# Editing a nanobody against Acinetobacter ribosome silencing factor

The nanobody covered a surface of Acinetobacter ribosome silencing factor made up of β-strands, a neighbouring helix and the loop leading into that helix. All structures and binding outcomes described here were computed rather than measured.

Target sequence: MQAITKKQLLELVNAEVDKLIEDDETLVISDVKQEGHIFVFYADDLLNNPERIILAQEIIEKVEPLFRGKYILID

Starting nanobody sequence: QVQLAESGGGLVQPGGSLRLSCSASGGIFGSMDFGWYRQAPGKQRELVASIGSEGSGKTNYADSVKGRFTISRDNVEKRVYLEMNNLKPEDTAVYYCNARYGLVAYWGQGTQVTVSS

The predicted pose of the binder on its target:
Amino acid sequence: MQAITKKQLLELVNAEVDKLIEDDETLVISDVKQEGHIFVFYADDLLNNPERIILAQEIIEKVEPLFRGKYILID
Amino acid sequence: QVQLAESGGGLVQPGGSLRLSCSASGGIFGSMDFGWYRQAPGKQRELVASIGSEGSGKTNYADSVKGRFTISRDNVEKRVYLEMNNLKPEDTAVYYCNARYGLVAYWGQGTQVTVSS
């Protein structure tokens, strides 16, 4: 496992998210915590829009596995 | 994974009260954010009320229900409640329980609330 900062991890994750979203969609991952070998990601401003909640979940289910077990958050 | 089950819906007259309950199994209940959403026929699903995972009791309400509805959670029984008072015909909808842990969300199947004289 490689040490990584929260900022560095979010940059890598958002690059992957950007590959998956449509041109008219926006999703920015704004926070992360580590639980064992998996990451729990967060985004702002989803509460009032159920369709964005669904989109974010579909995207992160594809993206988080690319990072689990590879990094240890140092901050 | 987390499973959610709603109950407490039904038919009630205007001005009446109902209490919705959402039981949650699986996952870490105390770490989850919860919300109640509703969908009336021909309309999009909308937020009714939310309650945060921090245990601080941080809540948020749609303007249309402020002062009439109260969301709460019981971390021992692993239940989330929506107390609905002074019900109006425009509150008629299917009400859905929602749980979130980070970006992973879970939805119940919904419970019908009908407010009609």
């Amino acid at each position: 496992m490689q040490a990584i900062t929260k900022k560095q991890l979010l940059e890598l994750v958002n690059a992957e998210v950007d590959k998956l979203i449509e041109d008219d969609e926006t999703l920015v991952i704004s926070d992360v915590k580590q639980e064992g070998h998996i990451f729990v990601f967060y985004a702002d401003d989803l509460l009032n829009n159920p369709e964005r909640i669904i989109l974010a979940q579909e995207i992160i289910e594809k993206v988080e596995p690319l990072f689990r077990g590879k990094y240890i958050l140092i901050d | 994974q987390v499973q959610l089950a709603e109950s407490g819906g039904g038919l009630v007259q205007p001005g009446g009260s109902l209490r919705l309950s959402c039981s949650a199994s699986g996952g870490i209940f105390g770490s989850m954010d919860f919300g109640w959403y509703r969908q009336a026929p021909g309309k999009q699903r909308e937020l009714v009320a939310s309650i945060g995972s921090e245990g601080s009791g941080k809540t948020n309400y749609a303007d249309s229900v402020k002062g009439r509805f109260t969301i709460s959670r019981d971390n021992v029984e692993k239940r989330v409640y929506l107390e609905m008072n002074n019900l109006k015909p425009e509150d008629t909808a299917v009400y859905y329980c929602n749980a979130r842990y980070g970006l992973v969300a879970y939805w119940g199947q919904g419970t019908q609330v009908t407010v009609s004289s």

Residues are numbered sequentially along each chain, not by an antibody scheme. In the starting complex, Leu103 in the binder's third complementarity-determining region (CDR3) formed a backbone-to-backbone hydrogen bond with target Phe41. Binder Tyr101 reached target Lys33 and Glu35, while framework residues Tyr37, Arg45 and Trp107 gathered around target Pro50. Each candidate was made from, and compared with, the best design so far, called the incumbent.

## R100Y/L103V/V104H

R100Y/L103V/V104H probably impaired binding severely, according to the prediction. Binder Tyr100 touched target Ile53 as arginine had, Val103 kept the backbone bond to target Phe41, and His104 gained packing against target Val40 and Ile60. Binder Arg45 lost its contact with target Pro50, but these modest changes did not explain so large a decline.

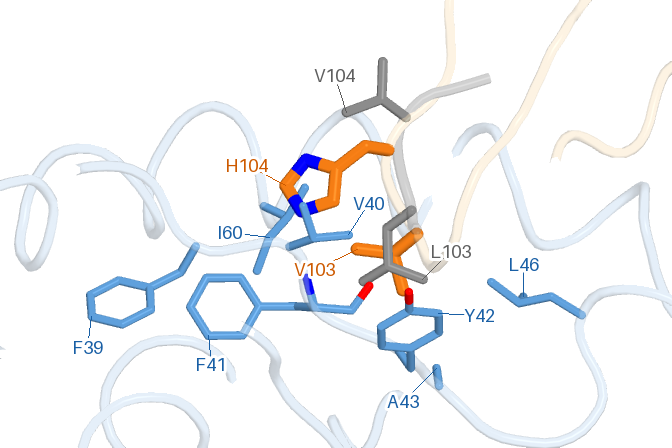
L103V and V104H are shown near target Val40, Phe41 and Ile60, with old side chains gray, new ones orange and target residues blue. Each close-up shows one of several predicted models, with close polar atoms joined by dashes; the text follows the consensus of the predictions, so the two can differ.

## R100D/V104P/A105S

R100D/V104P/A105S greatly weakened predicted binding to the target. In the incumbent, Arg100 lay against target Ile53 and the Ala105 backbone bonded to target Gln57. The candidate could not be placed reliably. Proline restricts the backbone and may have distorted CDR3, although its effect was not separated from those of the charge reversal and the new serine.

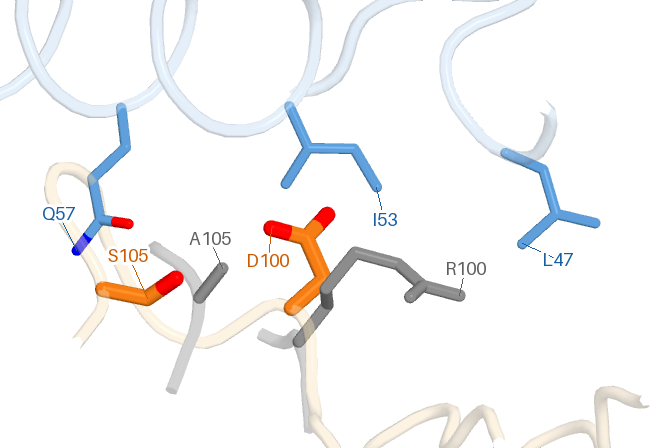
R100D and A105S are laid onto the earlier design's pose beside target Leu47, Ile53 and Gln57.

## L103G/V104H

Owing to L103G/V104H, the modelled complex weakened sharply, and no dependable arrangement emerged. Binder Leu103 had nestled among target Phe41, Tyr42, Ala43, Ala56 and Ile60. Glycine offers no side chain to this largely hydrophobic patch and makes the backbone more flexible, either of which could have contributed.

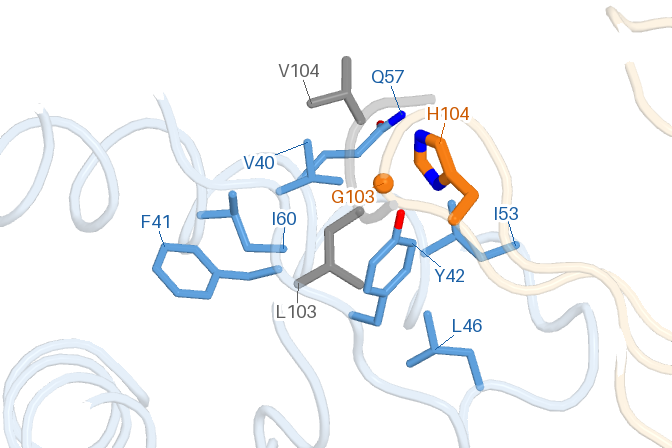
L103G and V104H appear with target Val40, Phe41, Tyr42 and Ile60.

## Y101R/L103V/V104H

With Y101R/L103V/V104H included, the candidate was expected to outbind the incumbent. At binder position 101, tyrosine's hydrogen bonds to target Lys33 and Glu35 gave way to a salt bridge between arginine and Glu35. Val103 preserved leucine's contacts. Whereas Val104 had only grazed target Gln57, His104 lay against target Val40, Ile60 and Glu64 and hydrogen-bonded to the Phe41 backbone.

Charge pairing and an added bond to the strand plausibly helped. However, L103V/V104H had fared badly alongside R100Y, so the outcome apparently depended on the neighbouring residues. All three edits were carried forward.

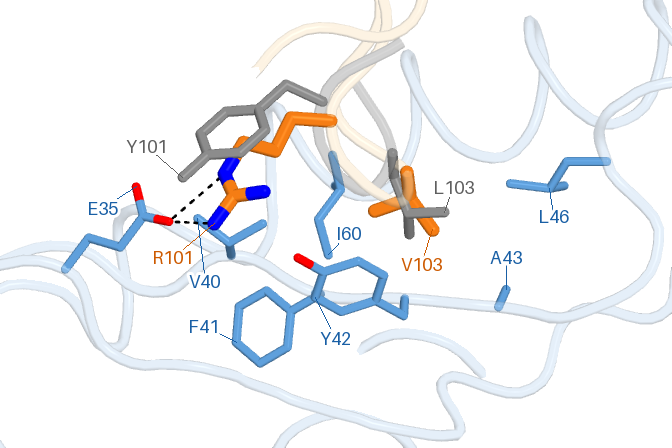
Y101R and L103V are shown with target Glu35, Val40, Phe41 and Ile60.

## S50N/R101H/G102Y

The model suggested that S50N/R101H/G102Y left affinity far lower than before, and it gave no trustworthy pose. Histidine, mostly uncharged at neutral pH, would be a poor substitute for binder Arg101 opposite target Glu35. Tyrosine may also have crowded the site where binder Gly102 had skimmed target Phe41, Tyr42 and Leu46.

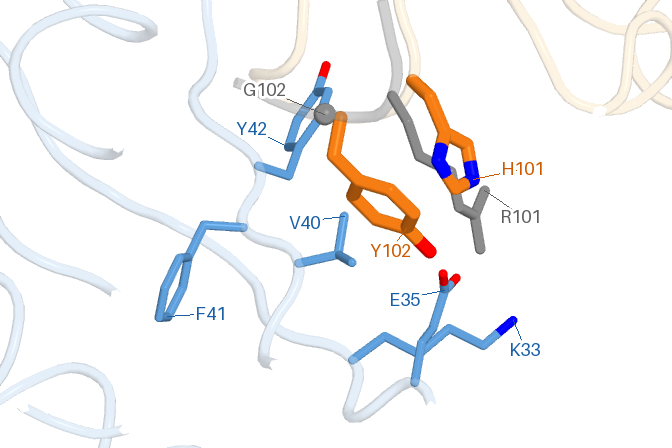
R101H and G102Y are drawn beside target Glu35, Phe41 and Tyr42.

## R100W/V103L/H104V

With R100W/V103L/H104V, the binder was predicted to hold the target much less firmly. Trp100 gave up arginine's packing against target Leu46 and Ile53, and Leu103 lacked valine's contact with target Ala43. Val104, whose side chain cannot hydrogen-bond, retained only target Val40. Binder Tyr37 also lost its bond to the target Leu47 backbone, so the cost may have been spread across the interface.

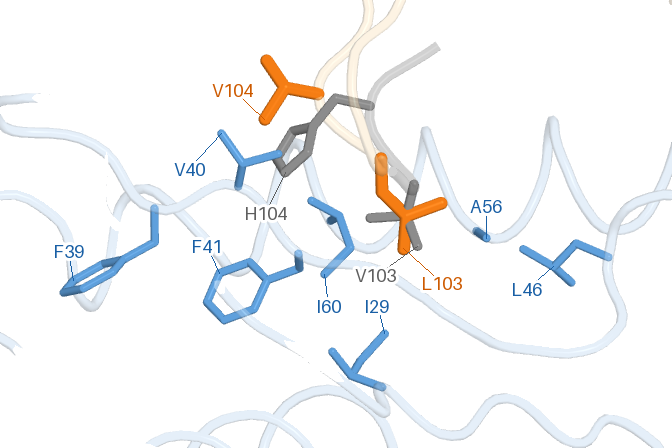
V103L and H104V appear near target Val40, Phe41, Ala56 and Ile60.

## S50D/R100A/R101K

S50D/R100A/R101K probably impaired binding, as modelled. Lys101 maintained the salt bridge to target Glu35, and Asp50, like serine, only brushed target Leu47. Ala100 no longer reached target Leu46 or Ile53, a possible cost of its short side chain. A new hydrogen bond from binder Gln44 to target Glu51 apparently did not compensate.

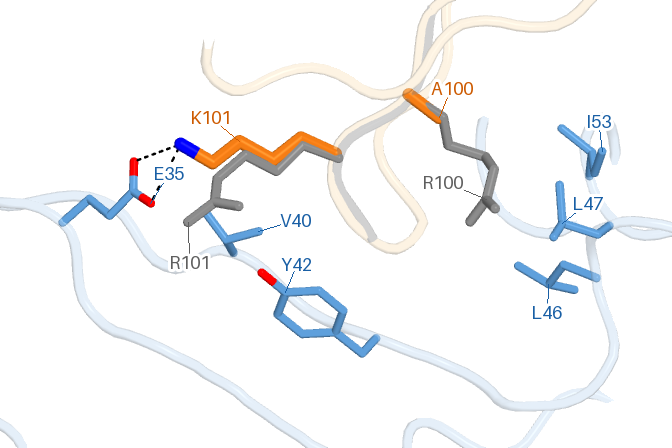
R100A and R101K are shown with target Glu35, Leu46 and Ile53.

## D33N/V103L/H104V

D33N/V103L/H104V markedly weakened computed binding and left the binder's placement uncertain. Binder Asp33 had made no lasting contact, whereas Val103 and His104 had both bonded to target Phe41. This second large decline involving V103L/H104V cast suspicion on that pair, though neither candidate isolated it.

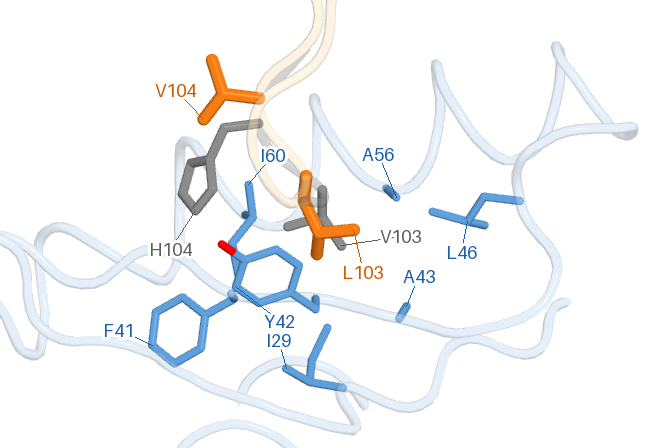
V103L and H104V are drawn with target Phe41, Tyr42, Ala43 and Ile60.

## R100Y/R101K

Owing to R100Y/R101K, the predicted complex became much weaker. Lys101 still paired with target Glu35 but lost Val40, while Tyr100 left target Leu46 and Ile53 and scarcely reached Leu47. Binder Tyr37 and Leu47 also lost their contacts with target Leu47. Keeping a positive charge at position 101 thus seemed insufficient to preserve the fit.

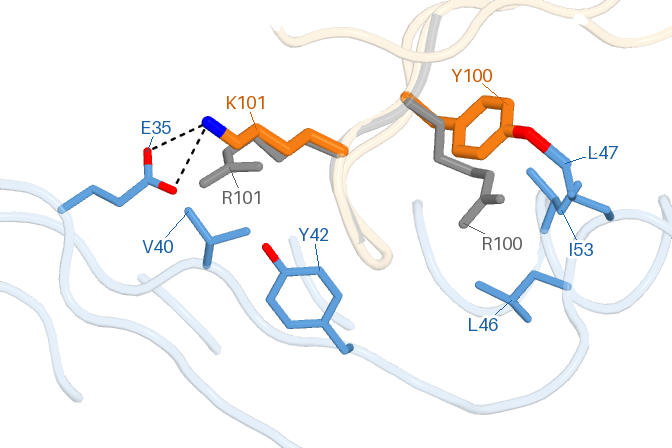
R100Y and R101K appear beside target Glu35, Val40, Leu47 and Ile53.

## S50A/R101Y/V103I

Carrying S50A/R101Y/V103I, the candidate was expected to fall far short of the incumbent. Ala50 gained contact with target Leu47, but Tyr101 replaced the salt bridge to target Glu35 with a hydrogen bond. Ile103 lost target Tyr42, and binder His104 lost its bond to target Phe41. The missing charge and a less exact fit along the strand were both plausible causes.

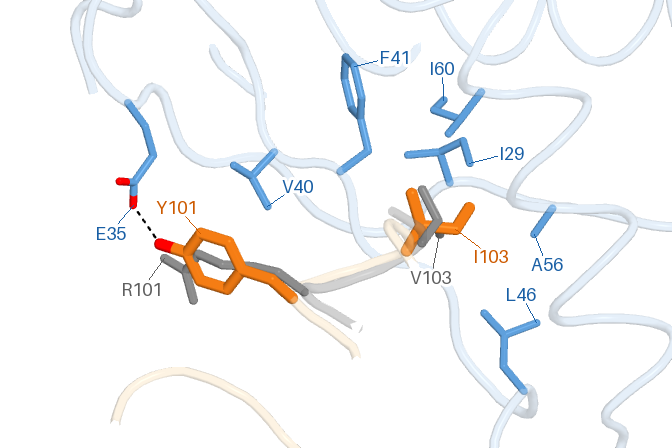
R101Y and V103I are shown near target Glu35, Val40, Phe41 and Ala56.

## R101Y/G102D

The model suggested that R101Y/G102D left affinity much lower, with no well-defined complex to inspect. The edits removed the binder's positive partner for target Glu35 and introduced a carboxylate next door. That combination may have been unfavourable near both the glutamate and the hydrophobic target residues Phe41 and Leu46.

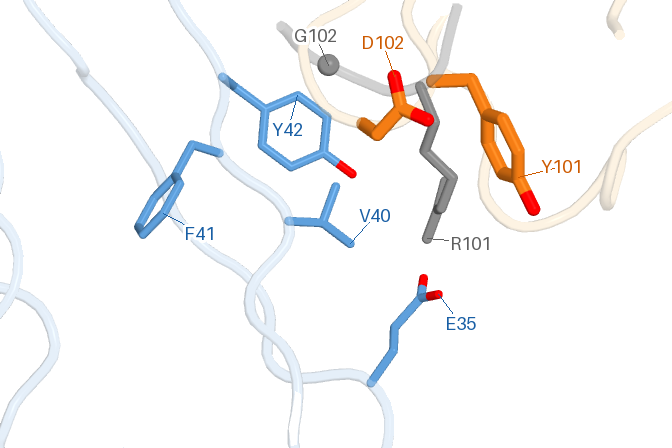
R101Y and G102D are drawn with target Glu35, Val40, Phe41 and Tyr42.

## R100M/V103I/H104Y

With R100M/V103I/H104Y, the modelled binder held the target less firmly. Met100 kept target Ile53 but lost Leu46, and Ile103 lost target Tyr42 and Ala43. Tyr104 bonded to the backbone of target Phe39 instead of Phe41 and no longer touched Glu64. The larger side chains at 103 and 104 may have seated CDR3 less closely.

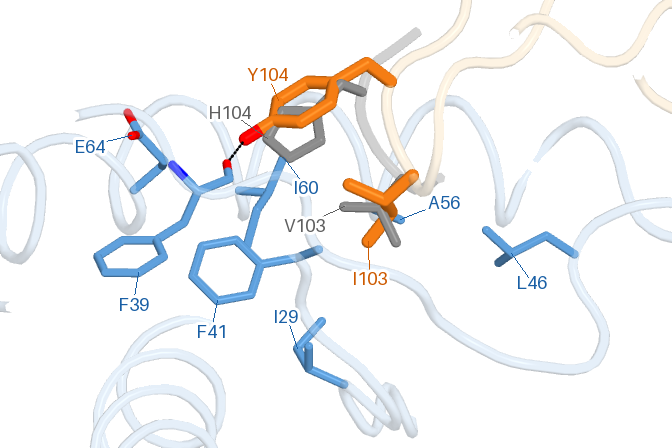
V103I and H104Y appear with target Phe39, Phe41, Ile60 and Glu64.

## D33N/R100Y

D33N/R100Y probably improved binding, judging by the prediction. Tyr100 retained arginine's packing against target Leu46 and Ile53 and added a hydrogen bond to the Leu46 backbone. Asn33 lightly touched target Leu47, where aspartate had made no consistent contact. Binder Tyr37 moved its hydrogen bond from the backbone of target Leu47 to that of Pro50.

Tyrosine's ring and hydroxyl can suit a hydrophobic site bordered by exposed backbone. Yet R100Y had appeared in two much poorer candidates, both lacking Asn33 and Arg101, so any benefit may have required one or both. The two edits were carried forward.

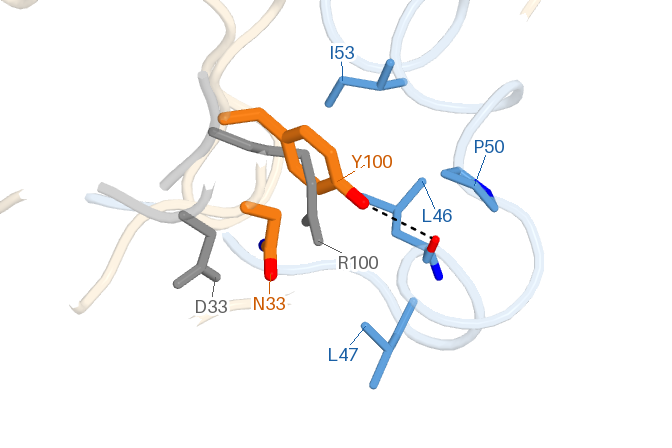
D33N and R100Y are shown beside target Leu46, Leu47, Pro50 and Ile53.

## M32L/E54A/K58I

M32L/E54A/K58I left predicted binding essentially unchanged. Binder positions 32 and 54 made no persistent contact before or after editing. Lys58 had rested against target Leu47 and Ile58 did not, suggesting that this contact was dispensable here. The incumbent was retained.

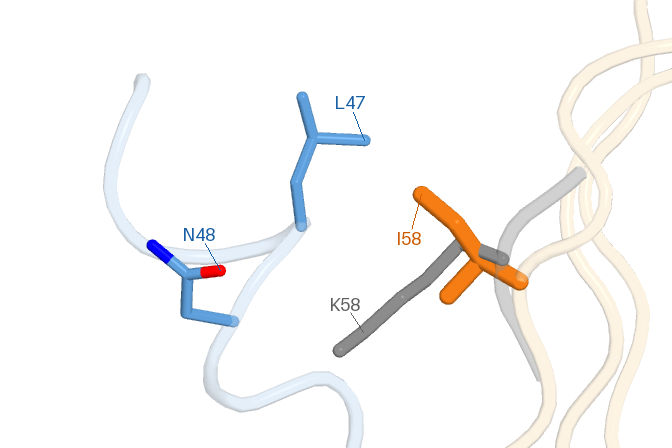
K58I is drawn near target Leu47 and Asn48.

## I28N/S53N/K58I

Owing to I28N/S53N/K58I, the modelled complex strengthened. This time Ile58 took over lysine's contact with target Leu47, a natural hydrophobic pairing, and Asn53 newly brushed the same residue. Binder position 28 remained without a stable contact. These small changes did not clearly explain the gain, and K58I had also appeared in a neutral candidate. All three edits were carried forward.

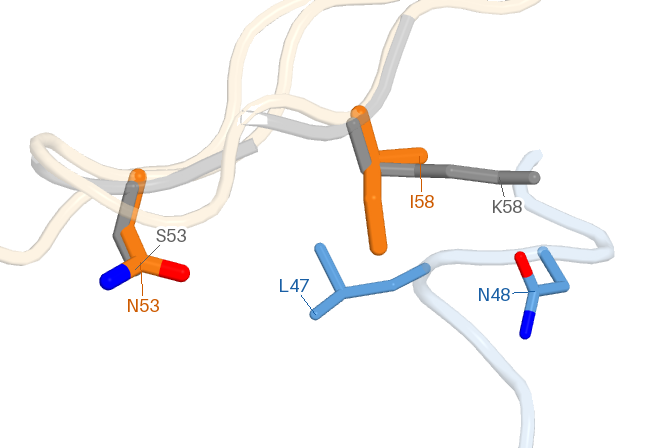
S53N and K58I appear beside target Leu47 and Asn48.

## N53L/Y100R/R101W

With N53L/Y100R/R101W included, the candidate was expected to underperform the incumbent by a wide margin. Its contacts could not be established. The edits removed both Tyr100, which had bonded to target Leu46, and Arg101, which now engaged target Tyr42 as well as Glu35. Bulky, neutral tryptophan could not replace the salt bridge, which may have contributed to the decline.

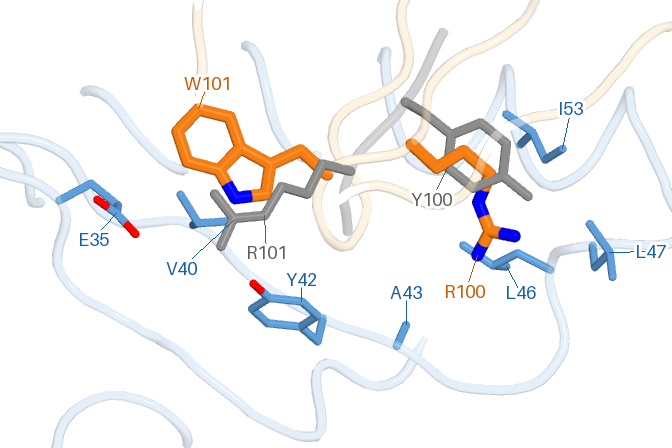
Y100R and R101W are shown with target Glu35, Tyr42, Leu46 and Ile53.

## Y100R/V103L

The model suggested that Y100R/V103L left affinity far below the incumbent's, and no reliable pose was found. Both edits restored starting residues, which apparently no longer suited the edited binder as a pair. Loss of the Tyr100 bond to target Leu46 and extra bulk beside target Phe41 were possible reasons.

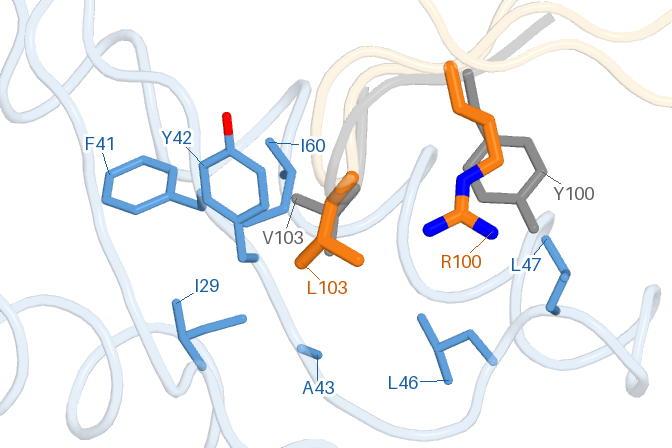
Y100R and V103L are drawn near target Phe41, Leu46, Leu47 and Ile60.

## The final design and what the target favours

The best design carried I28N/D33N/S53N/K58I/R100Y/Y101R/L103V/V104H. It was predicted to bind far better than the starting nanobody, and its interface was modelled with confidence.

Final sequence: QVQLAESGGGLVQPGGSLRLSCSASGGNFGSMNFGWYRQAPGKQRELVASIGNEGSGITNYADSVKGRFTISRDNVEKRVYLEMNNLKPEDTAVYYCNAYRGVHAYWGQGTQVTVSS

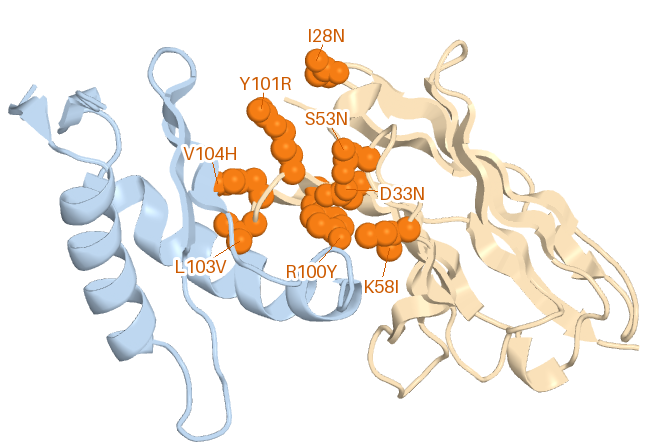
The whole final complex is shown with the target pale blue, the binder pale orange and side chains that differ from the start as orange spheres.

The predictions favoured an interface carried by CDR3 positions 100 to 104. Arginine at 101 supplied a long, positive side chain for target Glu35. Compact, hydrophobic valine at 103 fitted between the target's strand and helix while its backbone bonded to Phe41, and histidine at 104 combined packing with another bond to that backbone. Tyrosine at 100 suited target Leu46 and Ile53, but was favoured only in designs that also had Asn33 and Arg101. Around this core, binder Asn33, Ile58 and Asn60 met target Leu47, while binder Tyr37, Ala105 and Trp107 lined the helix.

The predictions disfavoured candidates that replaced Arg101, put bulk or negative charge at Gly102, shortened position 100 to alanine or aspartate, or departed from the established Val103/His104 pair. Because every candidate combined several edits, these preferences apply most safely to the residues as a set.